A tryptophan, flanked by an acidic helix and proline-bearing loops, stands out at this site on the chi subunit of DNA polymerase III from Gammaproteobacteria. Every structure and shift in binding described here is computed, not measured.

Target: MPTATFYLLSPPNPADDTERPGLTPEQQARENKDSDTQTRDTQIIVATAIELAFYYYQQGQRIYLAAHDQAQAHQLDDLLWQRDPDVFLPHNLVGEGPRGGAPVEIGWPGVRHTGHRSVLINLATEPSNFAPSFAQVVDFVPCDETLKQHARHRYKAYRLAGLQLHTLAIDQSPKP

Starting minibinder, 73 residues: MSEERRRRREKFLEYRNIMVDLETALFKLKRLEKEGDEEAKELREKVEEIIDKLRELFSEEEMKEYIKEYRSE

A model of the two together, with the target as the first chain:
Amino acid sequence: MPTATFYLLSPPNPADDTERPGLTPEQQARENKDSDTQTRDTQIIVATAIELAFYYYQQGQRIYLAAHDQAQAHQLDDLLWQRDPDVFLPHNLVGEGPRGGAPVEIGWPGVRHTGHRSVLINLATEPSNFAPSFAQVVDFVPCDETLKQHARHRYKAYRLAGLQLHTLAIDQSPKP
Amino acid sequence: MSEERRRRREKFLEYRNIMVDLETALFKLKRLEKEGDEEAKELREKVEEIIDKLRELFSEEEMKEYIKEYRSE
């Protein structure tokens, strides 16, 4: 039975506020806090997604890493390519790569992964209609309330599609 | 030129595809070696030498420039 595991991000520690000219102190603090939370969420999710891709690759699995958009897909591609050669993770963007695709393939909404893959690591906002074709779906619950509502939507979509759902703290994610 | 840029992009992609295949093979050989396959050890060493030589042919500075140009569309 296909599974979907949601990793819950830990709440951030109190962070230093950053002032911006032109806003009231209250508006400045609120805007900085929301922006810092989304940036922190994204950084943690990207780092965790890369570690999980490597973990599943070491298990002999083939991975589809579904980015939020094409810009993030290119960022992920650059990050993986720039890793230490001793821990290189074979990967390619959809539309590139060797015949049959690399063990890790990176895509974005509107493109189709190459061949059969057993693990979907989702960074996209909307639930993928091909998520049920994966043995394992990995997703995340950010701390930012807007991003969290999107995650609740994906959770419901996966449940309706018949996936068995699990929720774990993000620090319980497997490491390579 | 557009044609020169296209040719450099294709060369970069070919290099990356070769490295992806070599690293995938290296992983499989390391697994077989851990299982006691002596021929896998010899092949793993040769594949590692090939990877090292290929990286030497394309300096890190040259590769950074190819990546920058590739992404500048």
């Amino acid at each position: 039975m296909p599974t979907a595991t949601f990793y819950l991000l830990s709440p951030p520690n109190p962070a230093d506020d950053t002032e911006r000219p032109g806003l009231t102190p209250e508006q400045q603090a609120r805007e900085n806090k929301d922006s810092d939370t989304q940036t922190r969420d994204t950084q943690i999710i990207v780092a965790t997604a890369i570690e999980l891709a490597f973990y599943y690759y070491q298990q002999g699995q083939r991975i589809y890493l579904a980015a939020h958009d094409q810009a993030q897909a290119h960022q992920l591609d650059d990050l993986l390519w720039q890793r230490d050669p001793d821990v290189f993770l074979p990967h390619n963007l959809v539309g590139e790569g060797p015949r049959g695709g690399a063990p890790v393939e990176i895509g974005w909404p509107g493109v189709r992964h190459t061949g059969h893959r057993s693990v979907l690591i989702n960074l996209a906002t909307e639930p993928s209609n091909f998520a049920p074709s994966f043995a394992q779906v990995v997703d995340f619950v950010p701390c930012d309330e807007t991003l969290k509502q999107h995650a609740r939507h994906r959770y419901k979509a996966y449940r309706l599609a018949g996936l068995q759902l699990h929720t774990l703290a993000i620090d319980q994610s497997p490491k390579p | 030129m557009s044609e020169e840029r296209r040719r450099r992009r294709e060369k970069f992609l070919e290099y990356r595809n070769i490295m992806v295949d070599l690293e995938t093979a290296l992983f499989k050989l390391k697994r077989l070696e851990k299982e006691g396959d002596e021929e896998a050890k010899e092949l793993r060493e040769k594949v590692e030498e090939i990877i090292d030589k290929l990286r030497e042919l394309f300096s890190e500075e040259e590769m950074k420039e190819y990546i920058k140009e590739y992404r500048s569309e």

All changes are to the binder. Each mutant is built from and compared with the baseline, the best design so far.

## Mutant 1

Q: Do methionine in place of Arg16 and isoleucine in place of Arg71 tighten or loosen the complex?

A: They loosen the modelled complex, leaving no reliable pose. Both arginines form salt bridges with target Asp77, and Arg71 also with Asp78, pairings that uncharged side chains cannot supply.

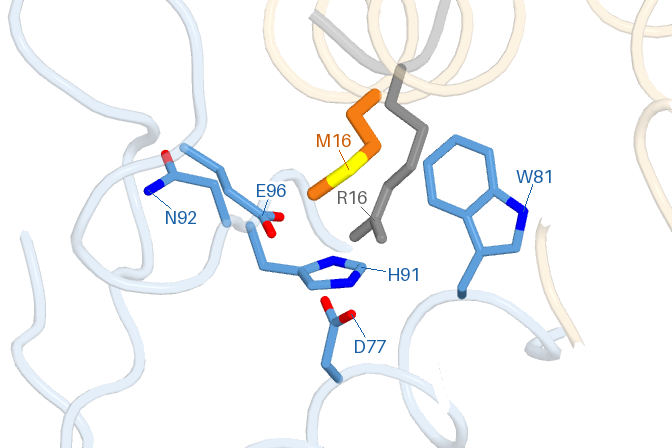
Methionine (orange) in place of Arg16 (gray), with target Asp77, Trp81 and His91 (blue). Throughout, dashed lines are the polar contacts of just the one model drawn; the discussion ignores those that don't recur across predictions.

## Mutant 2

Q: Does binding improve with phenylalanine, glutamate, tyrosine and glutamine in place of Arg16, Asn17, Val20 and Glu23?

A: No, predicted binding declines, and placement is uncertain. Arg16's charge is gone, and tyrosine may crowd Val20's niche among target Pro90, Pro98 and Ala102.

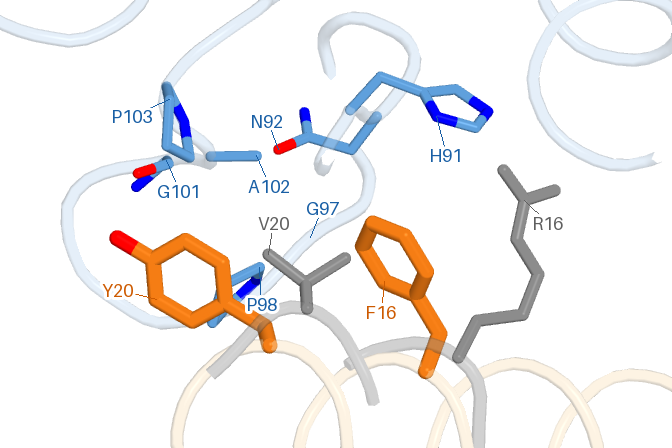
Tyrosine and phenylalanine in place of Val20 and Arg16, with target His91, Pro98 and Ala102.

## Mutant 3

Q: Is affinity lost with aspartate in place of Asn17, tyrosines in place of Asp21 and Glu23, and lysine in place of Ser72?

A: No, predicted affinity is preserved, and the baseline stays. Tyr23 reaches target Pro85 and binder Lys30 pairs with target Asp86, perhaps offsetting some lost packing and Asn17's lost hydrogen bond to target Gly97.

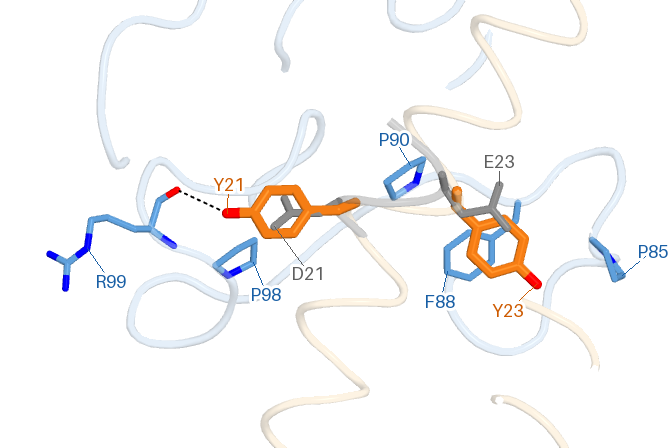
Tyrosines in place of Glu23 and Asp21, with target Pro85, Phe88 and Pro98.

## Mutant 4

Q: With methionine, phenylalanine and histidine in place of Asn17, Arg55 and Arg71, is binding tightened or loosened?

A: Loosened, by the look of the model, which settles on no pose. Histidine, shorter and mostly neutral, probably cannot match Arg71's bridges to the target aspartates.

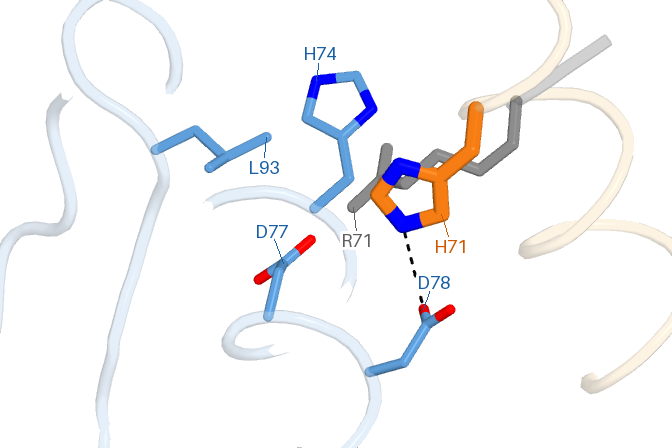
Histidine in place of Arg71, with target His74, Asp77 and Asp78.

## Mutant 5

Q: Do phenylalanine, isoleucine and leucine in place of Arg16, Thr24 and Phe27 tighten or loosen the complex?

A: They loosen the predicted complex. The new contacts are uncertain, but losing Arg16's salt bridge or Phe27's ring against target Tyr57 could be responsible.

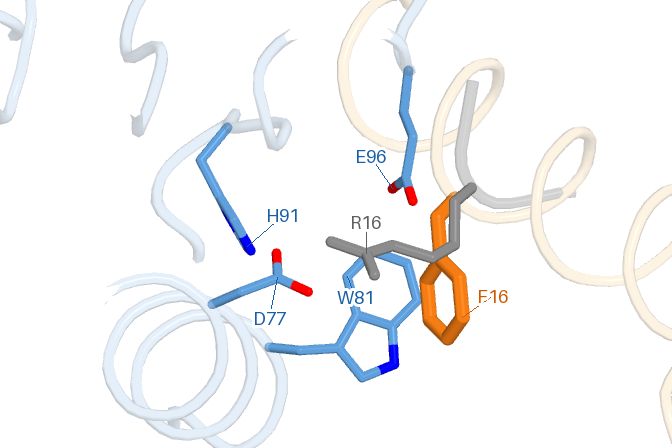
Phenylalanine in place of Arg16, with target Asp77 and Trp81.

## Mutant 6

Q: Does binding improve with tyrosines in place of Arg16 and Glu23, and tryptophan in place of Asp21?

A: No, computed binding declines, without a dependable pose. The added rings apparently cannot make up for Arg16's pairing with target Asp77.

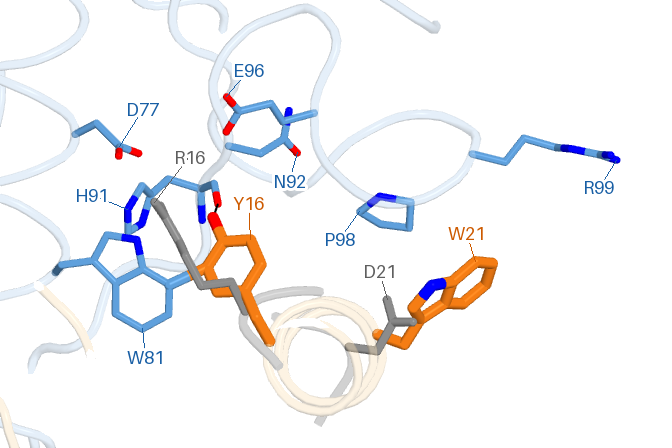
Tyrosine and tryptophan in place of Arg16 and Asp21, with target Asp77, Trp81 and Pro98.

## Mutant 7

Q: Is affinity lost with valine in place of Arg16 and tryptophan in place of Glu23?

A: Yes, predicted affinity falls, and the docking is unclear. Valine lacks arginine's reach and charge, while tryptophan may be too bulky beside target Phe88.

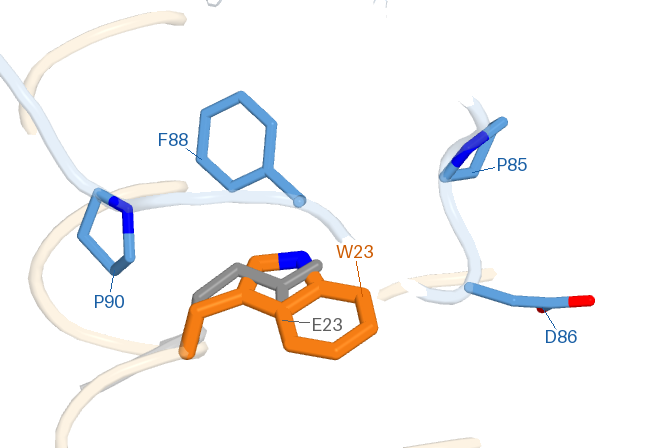
Tryptophan in place of Glu23, with target Pro85 and Phe88.

## Mutant 8

Q: With isoleucine, glycine, aspartate and glutamine in place of Tyr15, Phe27, Arg55 and Arg71, is binding tightened or loosened?

A: Loosened, the model suggests, though it cannot place the binder reliably. Glutamine forfeits Arg71's charge, and glycine removes the ring touching target Tyr57 and may destabilize the binder's helix.

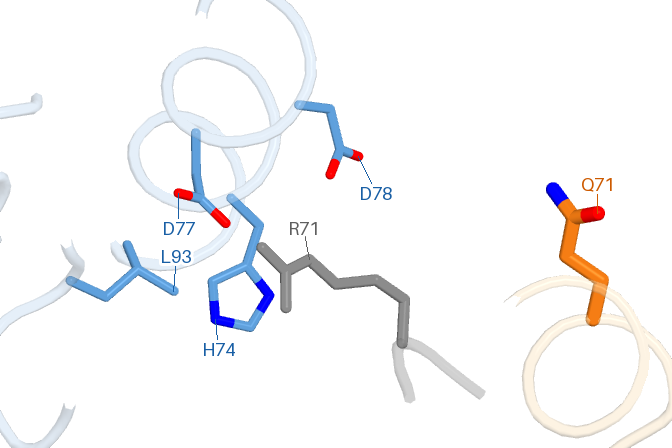
Glutamine in place of Arg71, with target Asp77 and Asp78.

## Mutant 9

Q: Do leucine, tyrosine and valine in place of Glu23, Arg55 and Arg71 tighten or loosen the complex?

A: They loosen the computed complex, leaving its geometry in doubt. Removing Arg71 from the target's acidic helix is again a plausible cause.

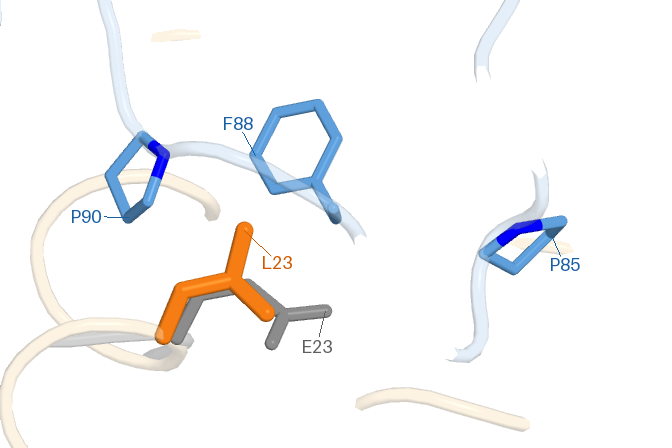
Leucine in place of Glu23, with target Phe88 and Pro90.

## Mutant 10

Q: Does binding improve with isoleucine in place of Val20 and valine in place of Phe27?

A: No, predicted binding declines, and no convincing pose emerges. Valine probably covers target Tyr57 and Gln58 less well than phenylalanine, though isoleucine may also contribute.

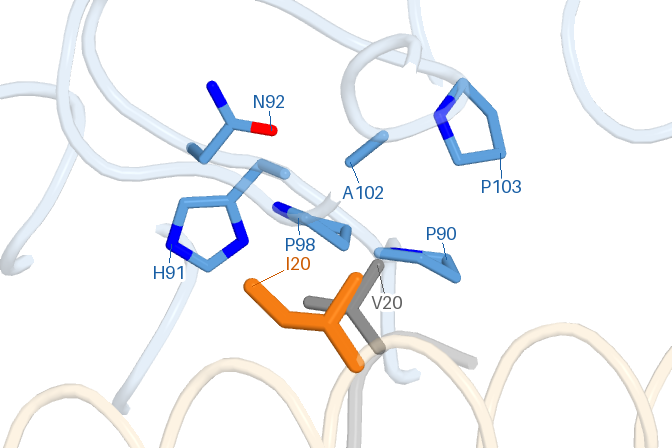
Isoleucine in place of Val20, with target Pro90, Pro98 and Ala102.

## Mutant 11

Q: Is affinity lost with isoleucine in place of Met19 and arginine in place of Lys64?

A: No, predicted affinity rises greatly, and this becomes the baseline. Ile19 rests against target Trp81, which methionine only grazes. Arg64 brushes target Asp78 and Gln82, whereas lysine has no lasting partner. Binder Met63 also meets Trp81, so better burial of that ring may explain the gain, although neither change is tested alone.

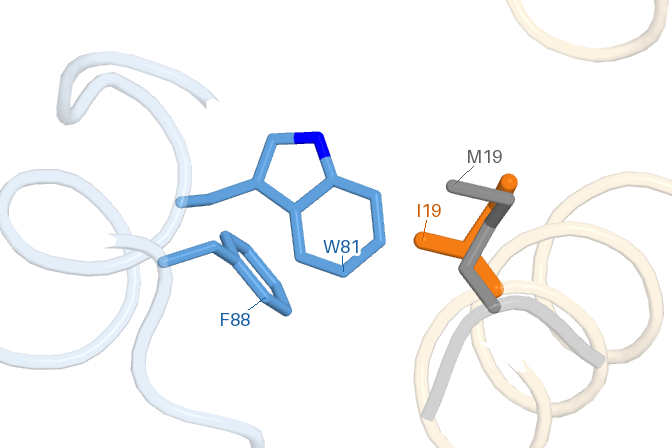
Isoleucine in place of Met19, with target Trp81 and Phe88.

## Mutant 12

Q: With asparagine, valine and aspartate in place of Glu23, Thr24 and Ser59, is binding tightened or loosened?

A: Tightened, by the look of the model, and all three carry forward. Valine trades threonine's hydroxyl for a methyl and touches target Pro90 as well as Pro103, plausibly suiting those nonpolar rings better. Asn23 stays against target Phe88, and Asp59, in a loop, has no regular target partner.

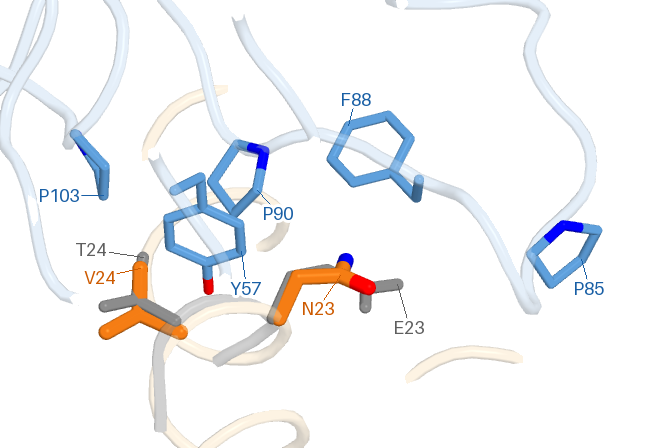
Asparagine and valine in place of Glu23 and Thr24, with target Phe88, Pro90 and Pro103.

## Mutant 13

Q: Do threonine, histidine and alanine in place of Asn23, Phe27 and Lys34 tighten or loosen the complex?

A: Neither; modelled binding is about the same, so the baseline stays. Thr23 adds contact with target Pro90, and His27 hydrogen-bonds to target Tyr57 but leaves Gln58. Position 34 remains off the interface. The contacts do not clearly explain the tie.

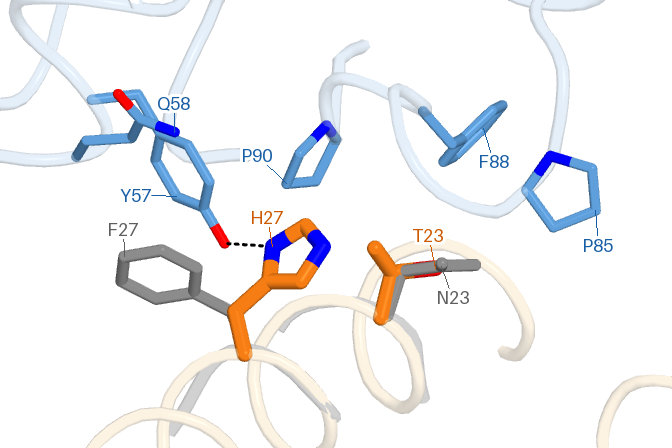
Histidine and threonine in place of Phe27 and Asn23, with target Tyr57 and Phe88.

## Mutant 14

Q: Does binding improve with glutamine in place of Glu60, phenylalanines in place of Arg64 and Tyr70, and methionine in place of Arg71?

A: No, predicted binding declines sharply. In the baseline, Glu60 hydrogen-bonds to target Trp81, Arg64 pairs with target Asp78, and Arg71 with target Asp77 and Glu96. All four changed positions let go, suggesting that the binder's third helix holds on through polar and charged groups.

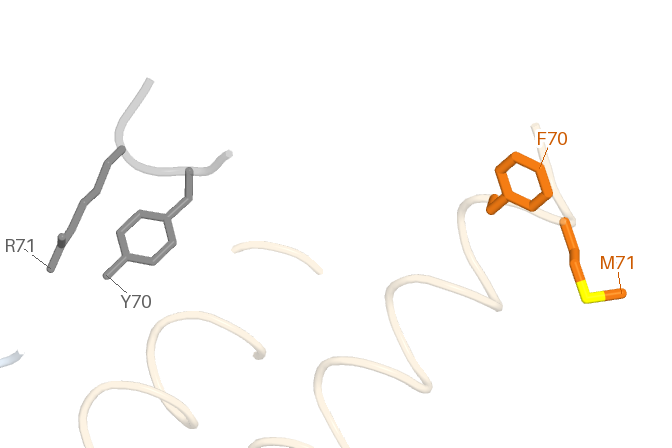
Methionine and phenylalanine in place of Arg71 and Tyr70.

## Mutant 15

Q: Is affinity lost with valine, threonine, histidine and arginine in place of Arg9, Asn23, Phe27 and Lys30?

A: No, predicted affinity rises, making this the baseline. Arg30 forms a salt bridge with target Asp86, which lysine only skims. His27 hydrogen-bonds to target Tyr57 and the Pro85 backbone, Thr23 stays on target Phe88, and Val9 sits clear. Since mutant 13 shares Thr23 and His27 without benefit, Arg30 is a likely contributor, though it is not isolated.

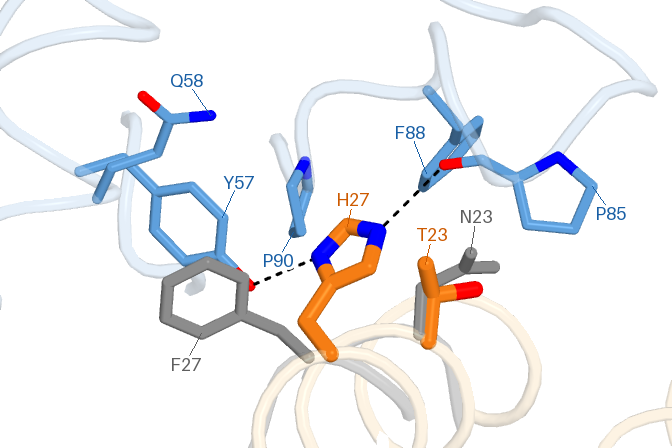
Histidine and threonine in place of Phe27 and Asn23, with target Tyr57, Pro85 and Phe88.

## Mutant 16

Q: With valine in place of His27 and lysine in place of Arg30, is binding tightened or loosened?

A: Loosened, according to the prediction. Valine still touches target Tyr57 but cannot make histidine's hydrogen bonds, and lysine drops the bridge to target Asp86. Both losses probably matter.

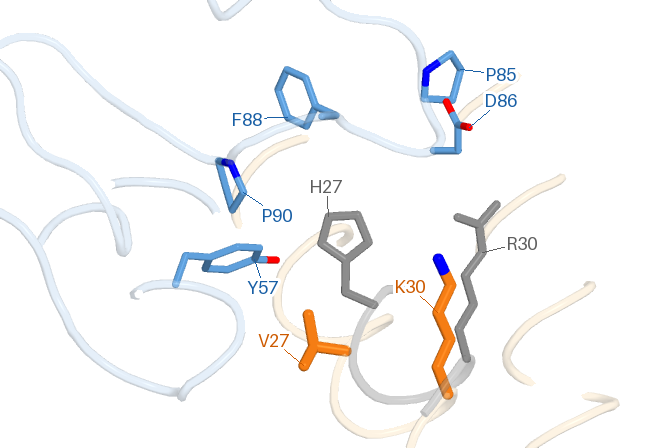
Valine and lysine in place of His27 and Arg30, with target Tyr57 and Asp86.

## Mutant 17

Q: Do isoleucine, valine and glutamate in place of Val20, His27 and Arg64 tighten or loosen the complex?

A: They loosen the modelled complex greatly. Glu64 puts negative charge beside target Asp78, presumably turning attraction into repulsion. His27's hydrogen bonds and binder Arg30's salt bridge vanish, and Ile20 trades target Trp81 for Pro98.

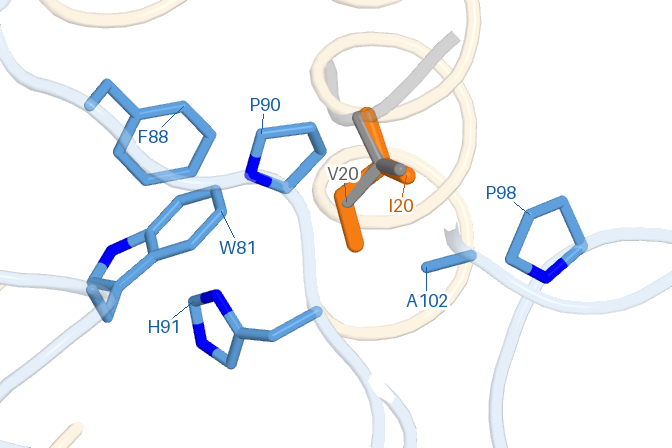
Isoleucine in place of Val20, with target Trp81, Pro90 and Pro98.

## Mutant 18

Q: Does binding improve with valine, aspartate, glycine and threonine in place of Leu13, Asn17, Leu26 and Arg55?

A: No, predicted binding declines steeply. Val13 and Gly26 lose the leucines' packing against target Glu96 and Pro85, and Thr55 loses hydrogen bonds to target Gln82 and Arg83. Asp17 shifts its hydrogen bond from the target's Glu96 backbone to Gly97. The shortened side chains seem unable to span the gap.

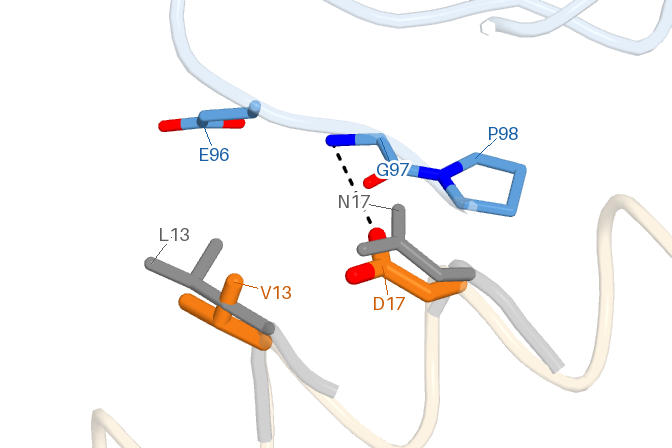
Aspartate and valine in place of Asn17 and Leu13, with target Glu96, Gly97 and Pro98.

## What the target wants

The best design is mutant 15, which inherits from mutants 11 and 12 and is predicted to bind far better than the start. Its new residues are Val9, Ile19, Thr23, Val24, His27, Arg30, Asp59 and Arg64.

Final sequence: MSEERRRRVEKFLEYRNIIVDLTVALHKLRRLEKEGDEEAKELREKVEEIIDKLRELFDEEEMREYIKEYRSE

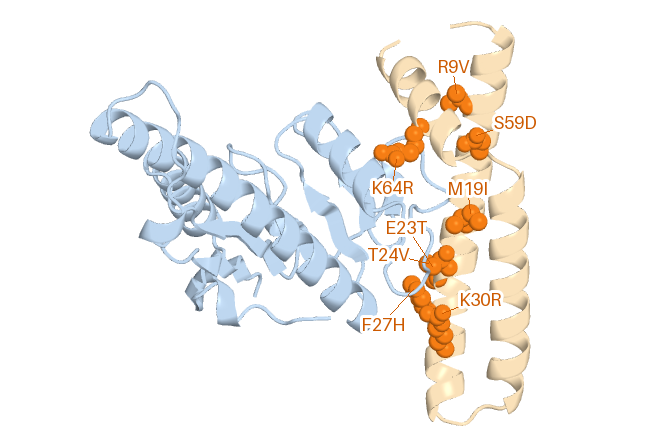
The final complex, with the target pale blue, the binder pale orange and changed side chains as orange spheres.

The predictions favor a compact nonpolar center on the binder's first helix: Ile19, Val20 and Val24 over target Trp81, Phe88, Pro90 and Pro103, flanked by binder Leu13 and Leu26. Around it, they favor hydrogen-bond donors at binder positions 17, 27 and 55 that reach the target's loop backbones and Tyr57.

They also favor arginines facing the acidic rim, with binder positions 16 and 71 at target Asp77, 64 at Asp78 and 30 at Asp86, while binder Glu60 meets target Trp81 and Arg83. Because the changes come in groups, individual roles remain inferences. Still, every mutant lacking Arg16 or Arg71 is predicted to bind worse, and the models argue against trading these charges for hydrophobic groups, putting an acid beside target Asp78, or trimming the side chains that reach the target's loops.